# Antibody mutations against a fungal Bet v I-like protein

The target is a Bet v I/Major latex protein domain-containing protein from the fungal order Hypocreales; the sequence here may represent just one domain of it. Its binding site brings together three stretches of chain: a turn between two strands, a proline-containing loop, and a second loop that leads into a helix.

Target sequence: MAALIKSKLLLGQVTRTFKSPISRTWALWSSFGATHLYIAGCTAVELHGFGVGSTRVLTIHGNKMHETLKYIDPDTHSLAYSIADSPGFPATGALGLIQLQKMGQDETEITWKGFADSVTPGAEEGMKQQLAKLYNDSIDKARITLEKETWV

The binder is an antibody Fv, made of the variable domains of a heavy chain (HC) and a light chain (LC).

Starting design: VH: QVQLVQSGAEVKKPGASVKVSCKASGYTFTDYYIHWVRQAPGQGLEWMGYIYAKEGTTKYAQNFQDRVTMTRDTSISTAYMELSRLRSDDTAVYYCARSVGSKDFFFDLDYWGQGTTVTVSS VL: DIVMSQSPSSLSASVGDRVTITCKSSQSLNSFFTDKSSLAWYQQKPGKSPKLLIYWGDKLESGVPDRFSGSGSGTDFTLTISSLQPEDFATYYCQQSWSPITFGQGTKLEIK

A model of the two together, with the target as the first chain:
Amino acid sequence: MAALIKSKLLLGQVTRTFKSPISRTWALWSSFGATHLYIAGCTAVELHGFGVGSTRVLTIHGNKMHETLKYIDPDTHSLAYSIADSPGFPATGALGLIQLQKMGQDETEITWKGFADSVTPGAEEGMKQQLAKLYNDSIDKARITLEKETWV
Amino acid sequence: QVQLVQSGAEVKKPGASVKVSCKASGYTFTDYYIHWVRQAPGQGLEWMGYIYAKEGTTKYAQNFQDRVTMTRDTSISTAYMELSRLRSDDTAVYYCARSVGSKDFFFDLDYWGQGTTVTVSS
Amino acid sequence: DIVMSQSPSSLSASVGDRVTITCKSSQSLNSFFTDKSSLAWYQQKPGKSPKLLIYWGDKLESGVPDRFSGSGSGTDFTLTISSLQPEDFATYYCQQSWSPITFGQGTKLEIK
Repeated sequence: MAALIKSKLLLGQVTRTFKSPISRTWALWSSFGATHLYIAGCTAVELHGFGVGSTRVLTIHGNKMHETLKYIDPDTHSLAYSIADSPGFPATGALGLIQLQKMGQDETEITWKGFADSVTPGAEEGMKQQLAKLYNDSIDKARITLEKETWV
Repeated sequence: QVQLVQSGAEVKKPGASVKVSCKASGYTFTDYYIHWVRQAPGQGLEWMGYIYAKEGTTKYAQNFQDRVTMTRDTSISTAYMELSRLRSDDTAVYYCARSVGSKDFFFDLDYWGQGTTVTVSS
Repeated sequence: DIVMSQSPSSLSASVGDRVTITCKSSQSLNSFFTDKSSLAWYQQKPGKSPKLLIYWGDKLESGVPDRFSGSGSGTDFTLTISSLQPEDFATYYCQQSWSPITFGQGTKLEIK
């Protein structure tokens, strides 16, 4: 984990809570191939492979975003994924980190951080704002999914 | 009230350099990018690069990477573009234009200078 | 670099006509964060600097007449002038708004 973020810039982070047990919350957020359930603007996802090194291709706002699972630890409820460089994405070497913390029997905290090797000059504040919006909107979407009695 | 006022026309010989200035007014200069775009006679628009005024960081189009230098002086709200080793096909009108430091990362060029004609002839 | 292709290269039309100009990009211009497109349209009259008309694919710049509109998404975009006025005879450029910026080759709109 520490090696993955070494020398990377922290682009932004959010911390929010779910009224949900940590096991149920982890089941959703660790579902690497089910991003249409919890990523804002995501309408489709293709998963290729399993475990660390697996890739997912998200359709988000009508674009393809290519991500690779880099780290997953069910004991710490932590995962990290890299984001392939792309035109129109103003950062390179981008990486997302999601960590869950048990706050109570039916309360889970999520911390979602974005990192990159570099950001387009002058875009740091804008990137921070866009990541915060994406992360908060996704958490709002995930909350709707977590309130359902069944998954599907 | 936003204005970009450029320096006057230049006549140069092949192999020389030209430096065009672009003075900004009516806005907070350090919050914006200044782009340089040229237009050869009867031709379309060609992006040359930008400078981010706050930090002085630049990005150049691949075609100009070896010959262009963009700078700015924030104390007088002025950007500069210098093109070296001029050739006859560098004859063009050179524009400066600003883009907002947008949180959406789109470089929309909302205000343009009047243009500076650079003529390169032997 | 993202290639921008405009069509047609030139167009003759009369005052009052509805005019459409198209622009195709070599890859999707949809934002990764929003429903906006990284596509702008400019008008340039002879001897003048370009003027921004449309940004984000379909958003009208302040002070631009509402007879101008932009539409499209992904790789296909259209500039429409609903009722052509004498002052609208100009060259029009599309631009993808990411870095490195690229422009379409232009569309010259002429009288008749």

Numbering is sequential along each chain, and residues without an HC or LC label are identified as the target's. All structures and binding changes here are computed by a model that evaluates predicted interfaces, and none is measured. Each design adds a mutation to the baseline, meaning the best design so far, which at first is the starting sequence.

## LC T34Y

LC T34, in CDR-L1, lightly brushes target H61 and Q130. What happens when tyrosine takes its place?

The design underperforms the baseline in silico, and threonine stays. No reliable pose emerges, so the tyrosine's contacts are unknown. One possibility is that the ring is too large for a spot where threonine already reaches the target.

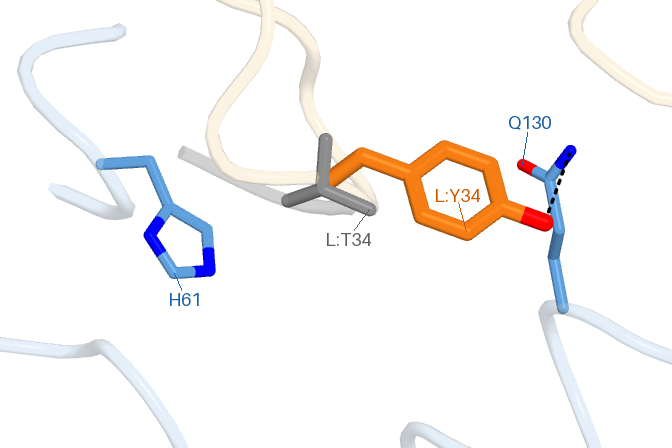
LC T34Y near target H61 and Q130, with the old side chain in gray, the new one in orange and target residues in blue. Each close-up shows one of several predicted models, with close polar atoms joined by dashes; only those that persist from model to model count as bonds in the text.

## LC W98G

In CDR-L3, LC W98 rests against target P87 and G88. How does glycine fare here?

Predicted affinity is lower, so the mutation is dropped. The new arrangement is uncertain, but glycine has no side chain to replace the indole. A broad ring suits a proline and the exposed backbone of a glycine, and losing that cover is the likely cost.

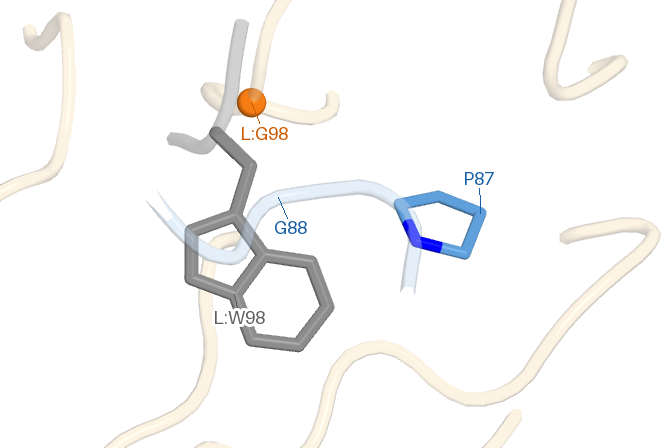
LC W98G beside target P87 and G88.

## LC T34L

LC T34 makes only glancing contact with target H61 and Q130. What does leucine do in its place?

This design is expected to be a weaker binder and is set aside. Its contacts cannot be assigned with confidence. Leucine and tyrosine are both larger and more hydrophobic than threonine, which suggests that this polar patch prefers a small, polar neighbor.

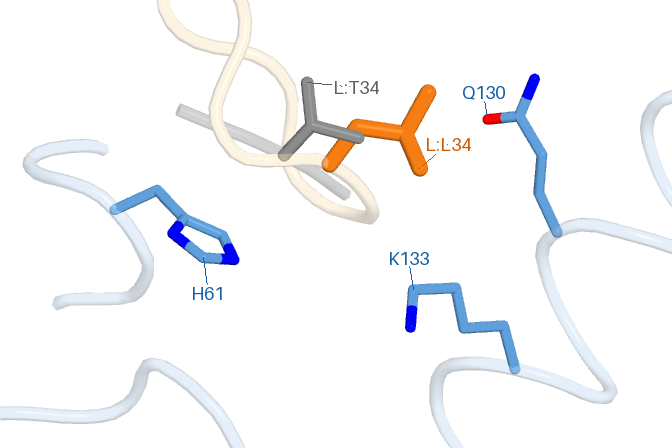
LC T34L with target H61, Q130 and K133.

## LC D35T

LC D35, also in CDR-L1, just reaches target H61. What follows from exchanging its carboxylate for a neutral threonine?

Predicted affinity falls, and the baseline keeps aspartate. The variant has no dependable pose, and the faint original contact does not explain the result. Aspartate may help shape the loop or supply a useful charge.

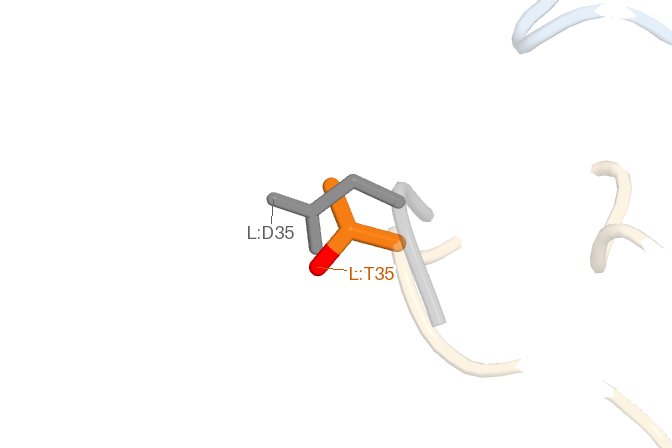
LC D35T, with no target residue close enough to be drawn.

## LC F32N

The ring of LC F32 in CDR-L1 lies against target N63, M65, S86 and G88. How does asparagine compare?

It underperforms in silico and is not carried forward. Where the amide would sit is unresolved. Phenylalanine bridges a target strand and the neighboring loop, and a shorter, polar side chain probably cannot span both or suit the methionine as well.

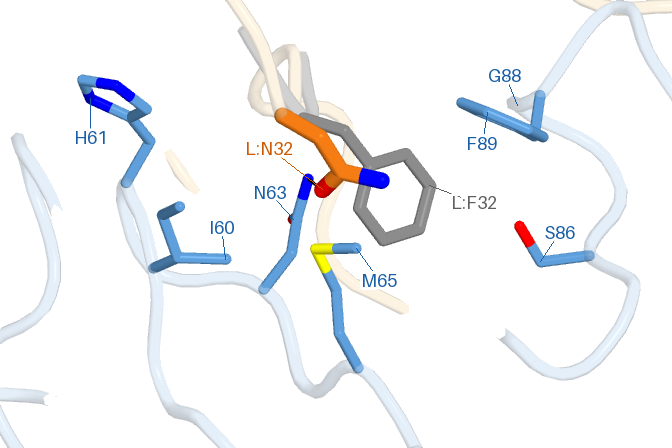
LC F32N among target I60, H61, N63, M65, S86, G88 and F89.

## LC S31G

LC S31 in CDR-L1 grazes target I60, H61 and N63. What is the effect of changing it to glycine?

A weaker binder is expected, so serine remains. No trustworthy structure is available, and such light contacts offer little explanation. Glycine could loosen the loop between LC N30, which hydrogen-bonds to the target, and the closely packed LC F32.

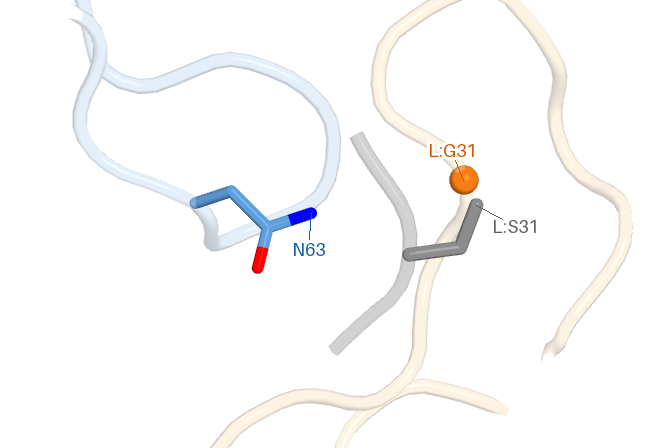
LC S31G next to target N63.

## HC Y52S

HC Y52 in CDR-H2 lies over target G122. How does the design respond to serine, another hydroxyl-bearing residue?

Its predicted affinity is lower than the baseline's, and tyrosine is retained. The model settles on no clear pose. Because a target glycine leaves its backbone open to a flat ring, the aromatic surface is probably what serine fails to replace.

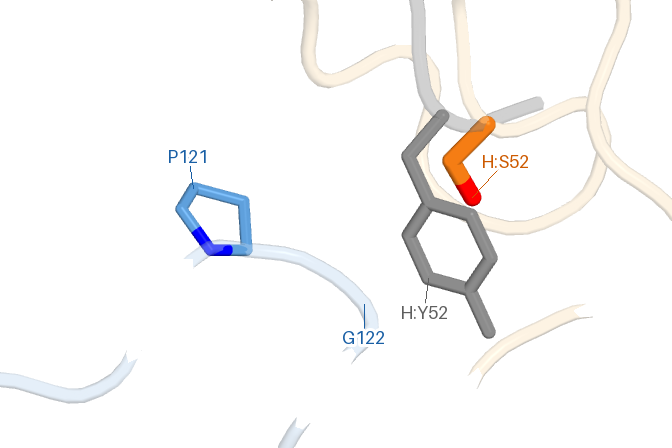
HC Y52S with target P121 and G122.

## HC K103T

HC K103 in CDR-H3 hydrogen-bonds to target Q130 through its own backbone. What happens if its side chain becomes threonine?

The variant underperforms in silico, leaving the baseline unchanged. Its geometry is too uncertain to tell whether the bond survives. Threonine branches close to the main chain and may favor a different loop shape, so even a backbone contact could depend on the side chain.

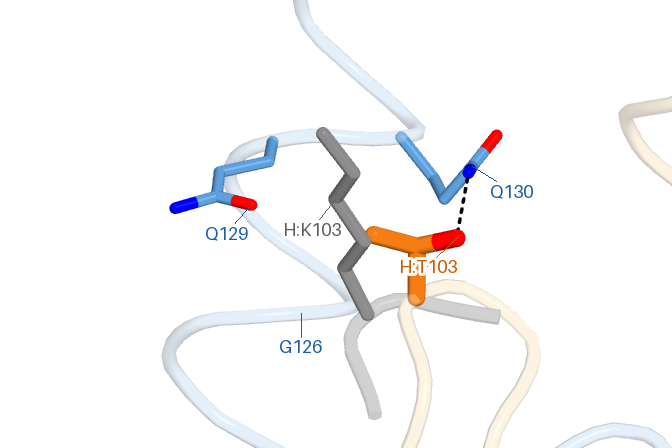
HC K103T near target G126, Q129 and Q130.

## HC Y33K

HC Y33 in CDR-H1 forms a hydrogen bond with the backbone of target P121. How does lysine, also a hydrogen-bond donor, perform?

Lysine is expected to give a weaker binder and is not adopted. Its contacts cannot be read reliably. A flexible, charged chain probably pays more than a rigid, neutral ring to shed water and hold a donor beside the proline.

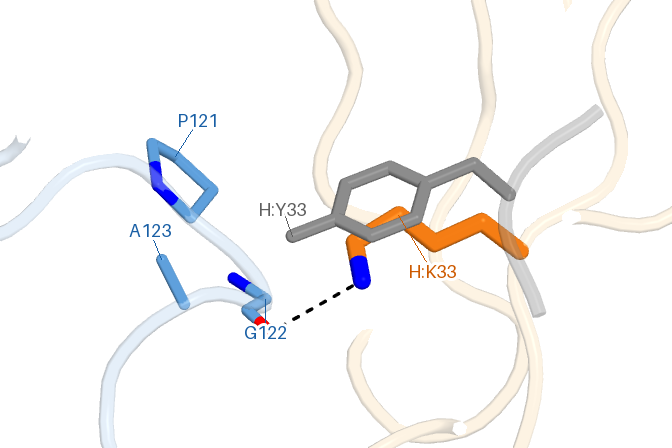
HC Y33K alongside target P121, G122 and A123.

## HC K103G

Glycine retains the main-chain atoms with which HC K103 bonds to target Q130. What does this substitution do?

Predicted affinity drops, and lysine stays. No convincing bound arrangement is found. Since both threonine and glycine fall short, lysine may contribute through its length, charge or backbone preferences, though these designs cannot distinguish among them.

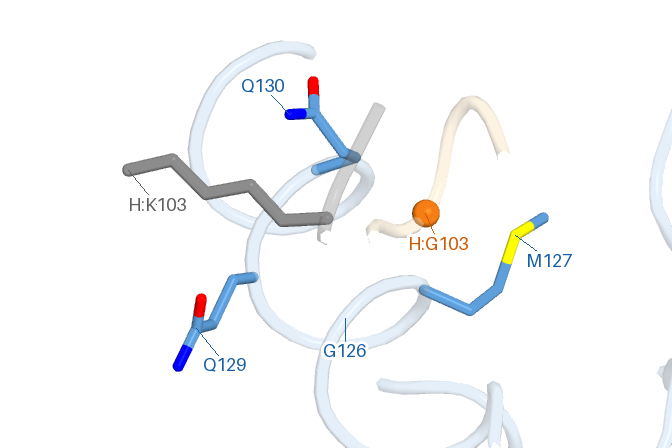
HC K103G with target G126, M127, Q129 and Q130.

## HC E55S

HC E55 in CDR-H2 sits close to another glutamate, target E124. What results from putting serine here?

The design outperforms the baseline in silico by a wide margin and replaces it. Serine only skims target P121, and elsewhere the backbone of LC F33 loses its hydrogen bond to target H61. With so little new contact, the gain most likely comes from relieving repulsion between two negative charges.

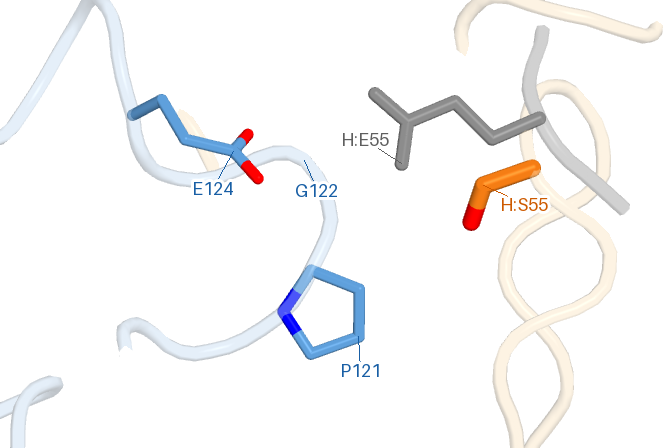
HC E55S near target P121, G122 and E124.

## HC Y33H

In the baseline carrying HC E55S, HC Y33 both presses against target P121 and hydrogen-bonds to its backbone. How does histidine compare?

Predicted affinity is higher, making HC Y33H/E55S the baseline. Histidine keeps the hydrogen bond but gives up the packing, so contacts alone do not explain the gain. A compact ring may place the donor more comfortably than tyrosine does, while offering the rigidity that lysine, tried on the earlier baseline, lacks.

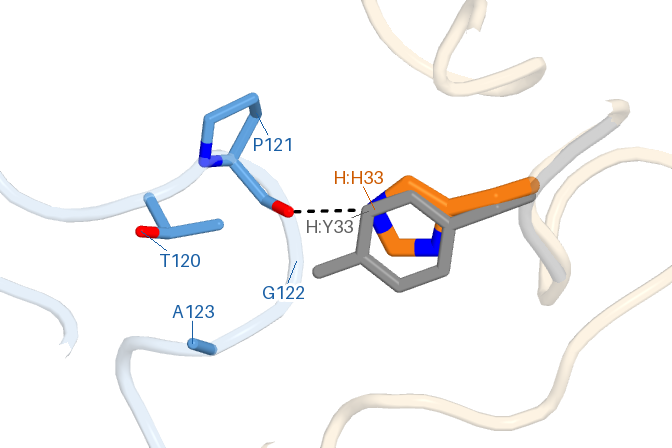
HC Y33H beside target T120, P121, G122 and A123.

## HC G101P

HC G101 in CDR-H3 has no consistent contact with the target. What happens when it becomes proline?

This design is expected to be a stronger binder, and the mutation joins the baseline. Proline makes no lasting target contact either, while LC F32 loses its packing against target S86. The benefit is presumably indirect: proline restricts the backbone and may hold CDR-H3 nearer its bound shape.

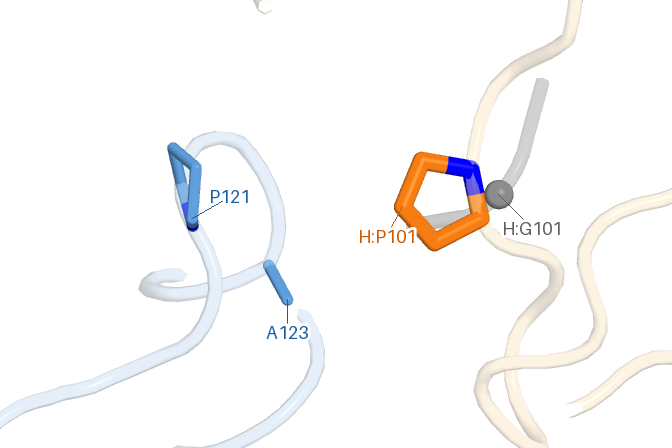
HC G101P with target P121 and A123.

## LC S31L

In the current baseline, LC S31 lightly touches target I60 and H61. How does leucine fare at this position?

Predicted affinity is far lower, so serine is kept. The variant cannot be placed with confidence, but leucine may crowd the target's turn or distort CDR-L1. Together with the glycine result, this suggests a need for a small side chain, perhaps one with a hydroxyl.

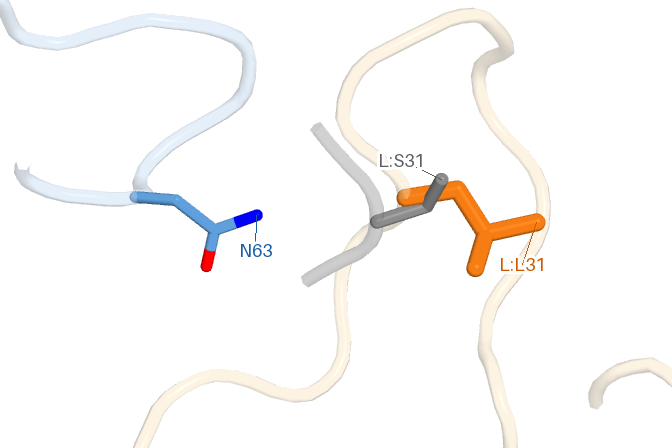
LC S31L next to target N63.

## HC Y33H/E55S/G101P

The best design overall carries HC Y33H/E55S/G101P with an unchanged LC. It far outperforms the starting design in silico, and its interface is predicted with confidence.

Final design: VH: QVQLVQSGAEVKKPGASVKVSCKASGYTFTDYHIHWVRQAPGQGLEWMGYIYAKSGTTKYAQNFQDRVTMTRDTSISTAYMELSRLRSDDTAVYYCARSVPSKDFFFDLDYWGQGTTVTVSS VL: DIVMSQSPSSLSASVGDRVTITCKSSQSLNSFFTDKSSLAWYQQKPGKSPKLLIYWGDKLESGVPDRFSGSGSGTDFTLTISSLQPEDFATYYCQQSWSPITFGQGTKLEIK

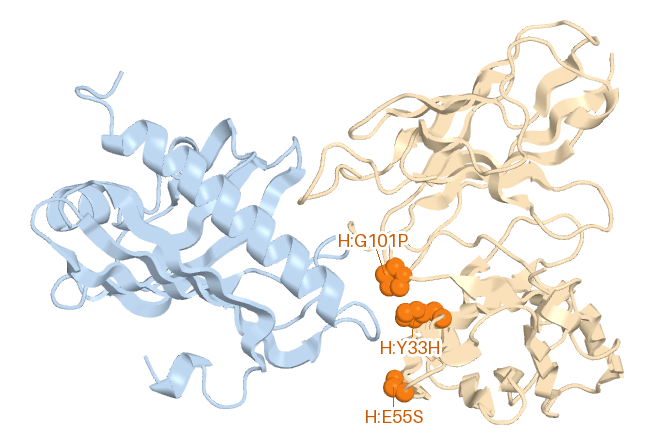
The whole final complex, with the target in pale blue, the binder in pale orange and the side chains of HC Y33H/E55S/G101P as orange spheres.

## What this target wants from a binder

The predictions favor aromatic side chains across the target's loops and helix. LC W98 covers target P87 and G88, LC F32 spans target N63, K64, M65 and G88, and HC Y52 lies on target P121 and G122. Smaller replacements at all three lower predicted affinity. HC F105 and LC F33 also pack against target M127 and Q130, although neither is varied here.

Hydrogen bonds accompany this packing. HC H33 reaches the backbone of target P121, the backbone of HC K103 meets target Q130, and LC S28 and LC N30 engage the target's turn from H61 to N63. Among the residues tried, the model prefers histidine at HC 33, lysine at HC 103, proline at HC 101 and, by a wide margin, neutral serine at HC 55.

The predictions argue against a negative charge facing target E124, bulky side chains at LC 31 or LC 34, lysine at HC 33, and threonine at LC 35 or HC 103. They also disfavor glycine at every binder loop position where it is compared with another residue.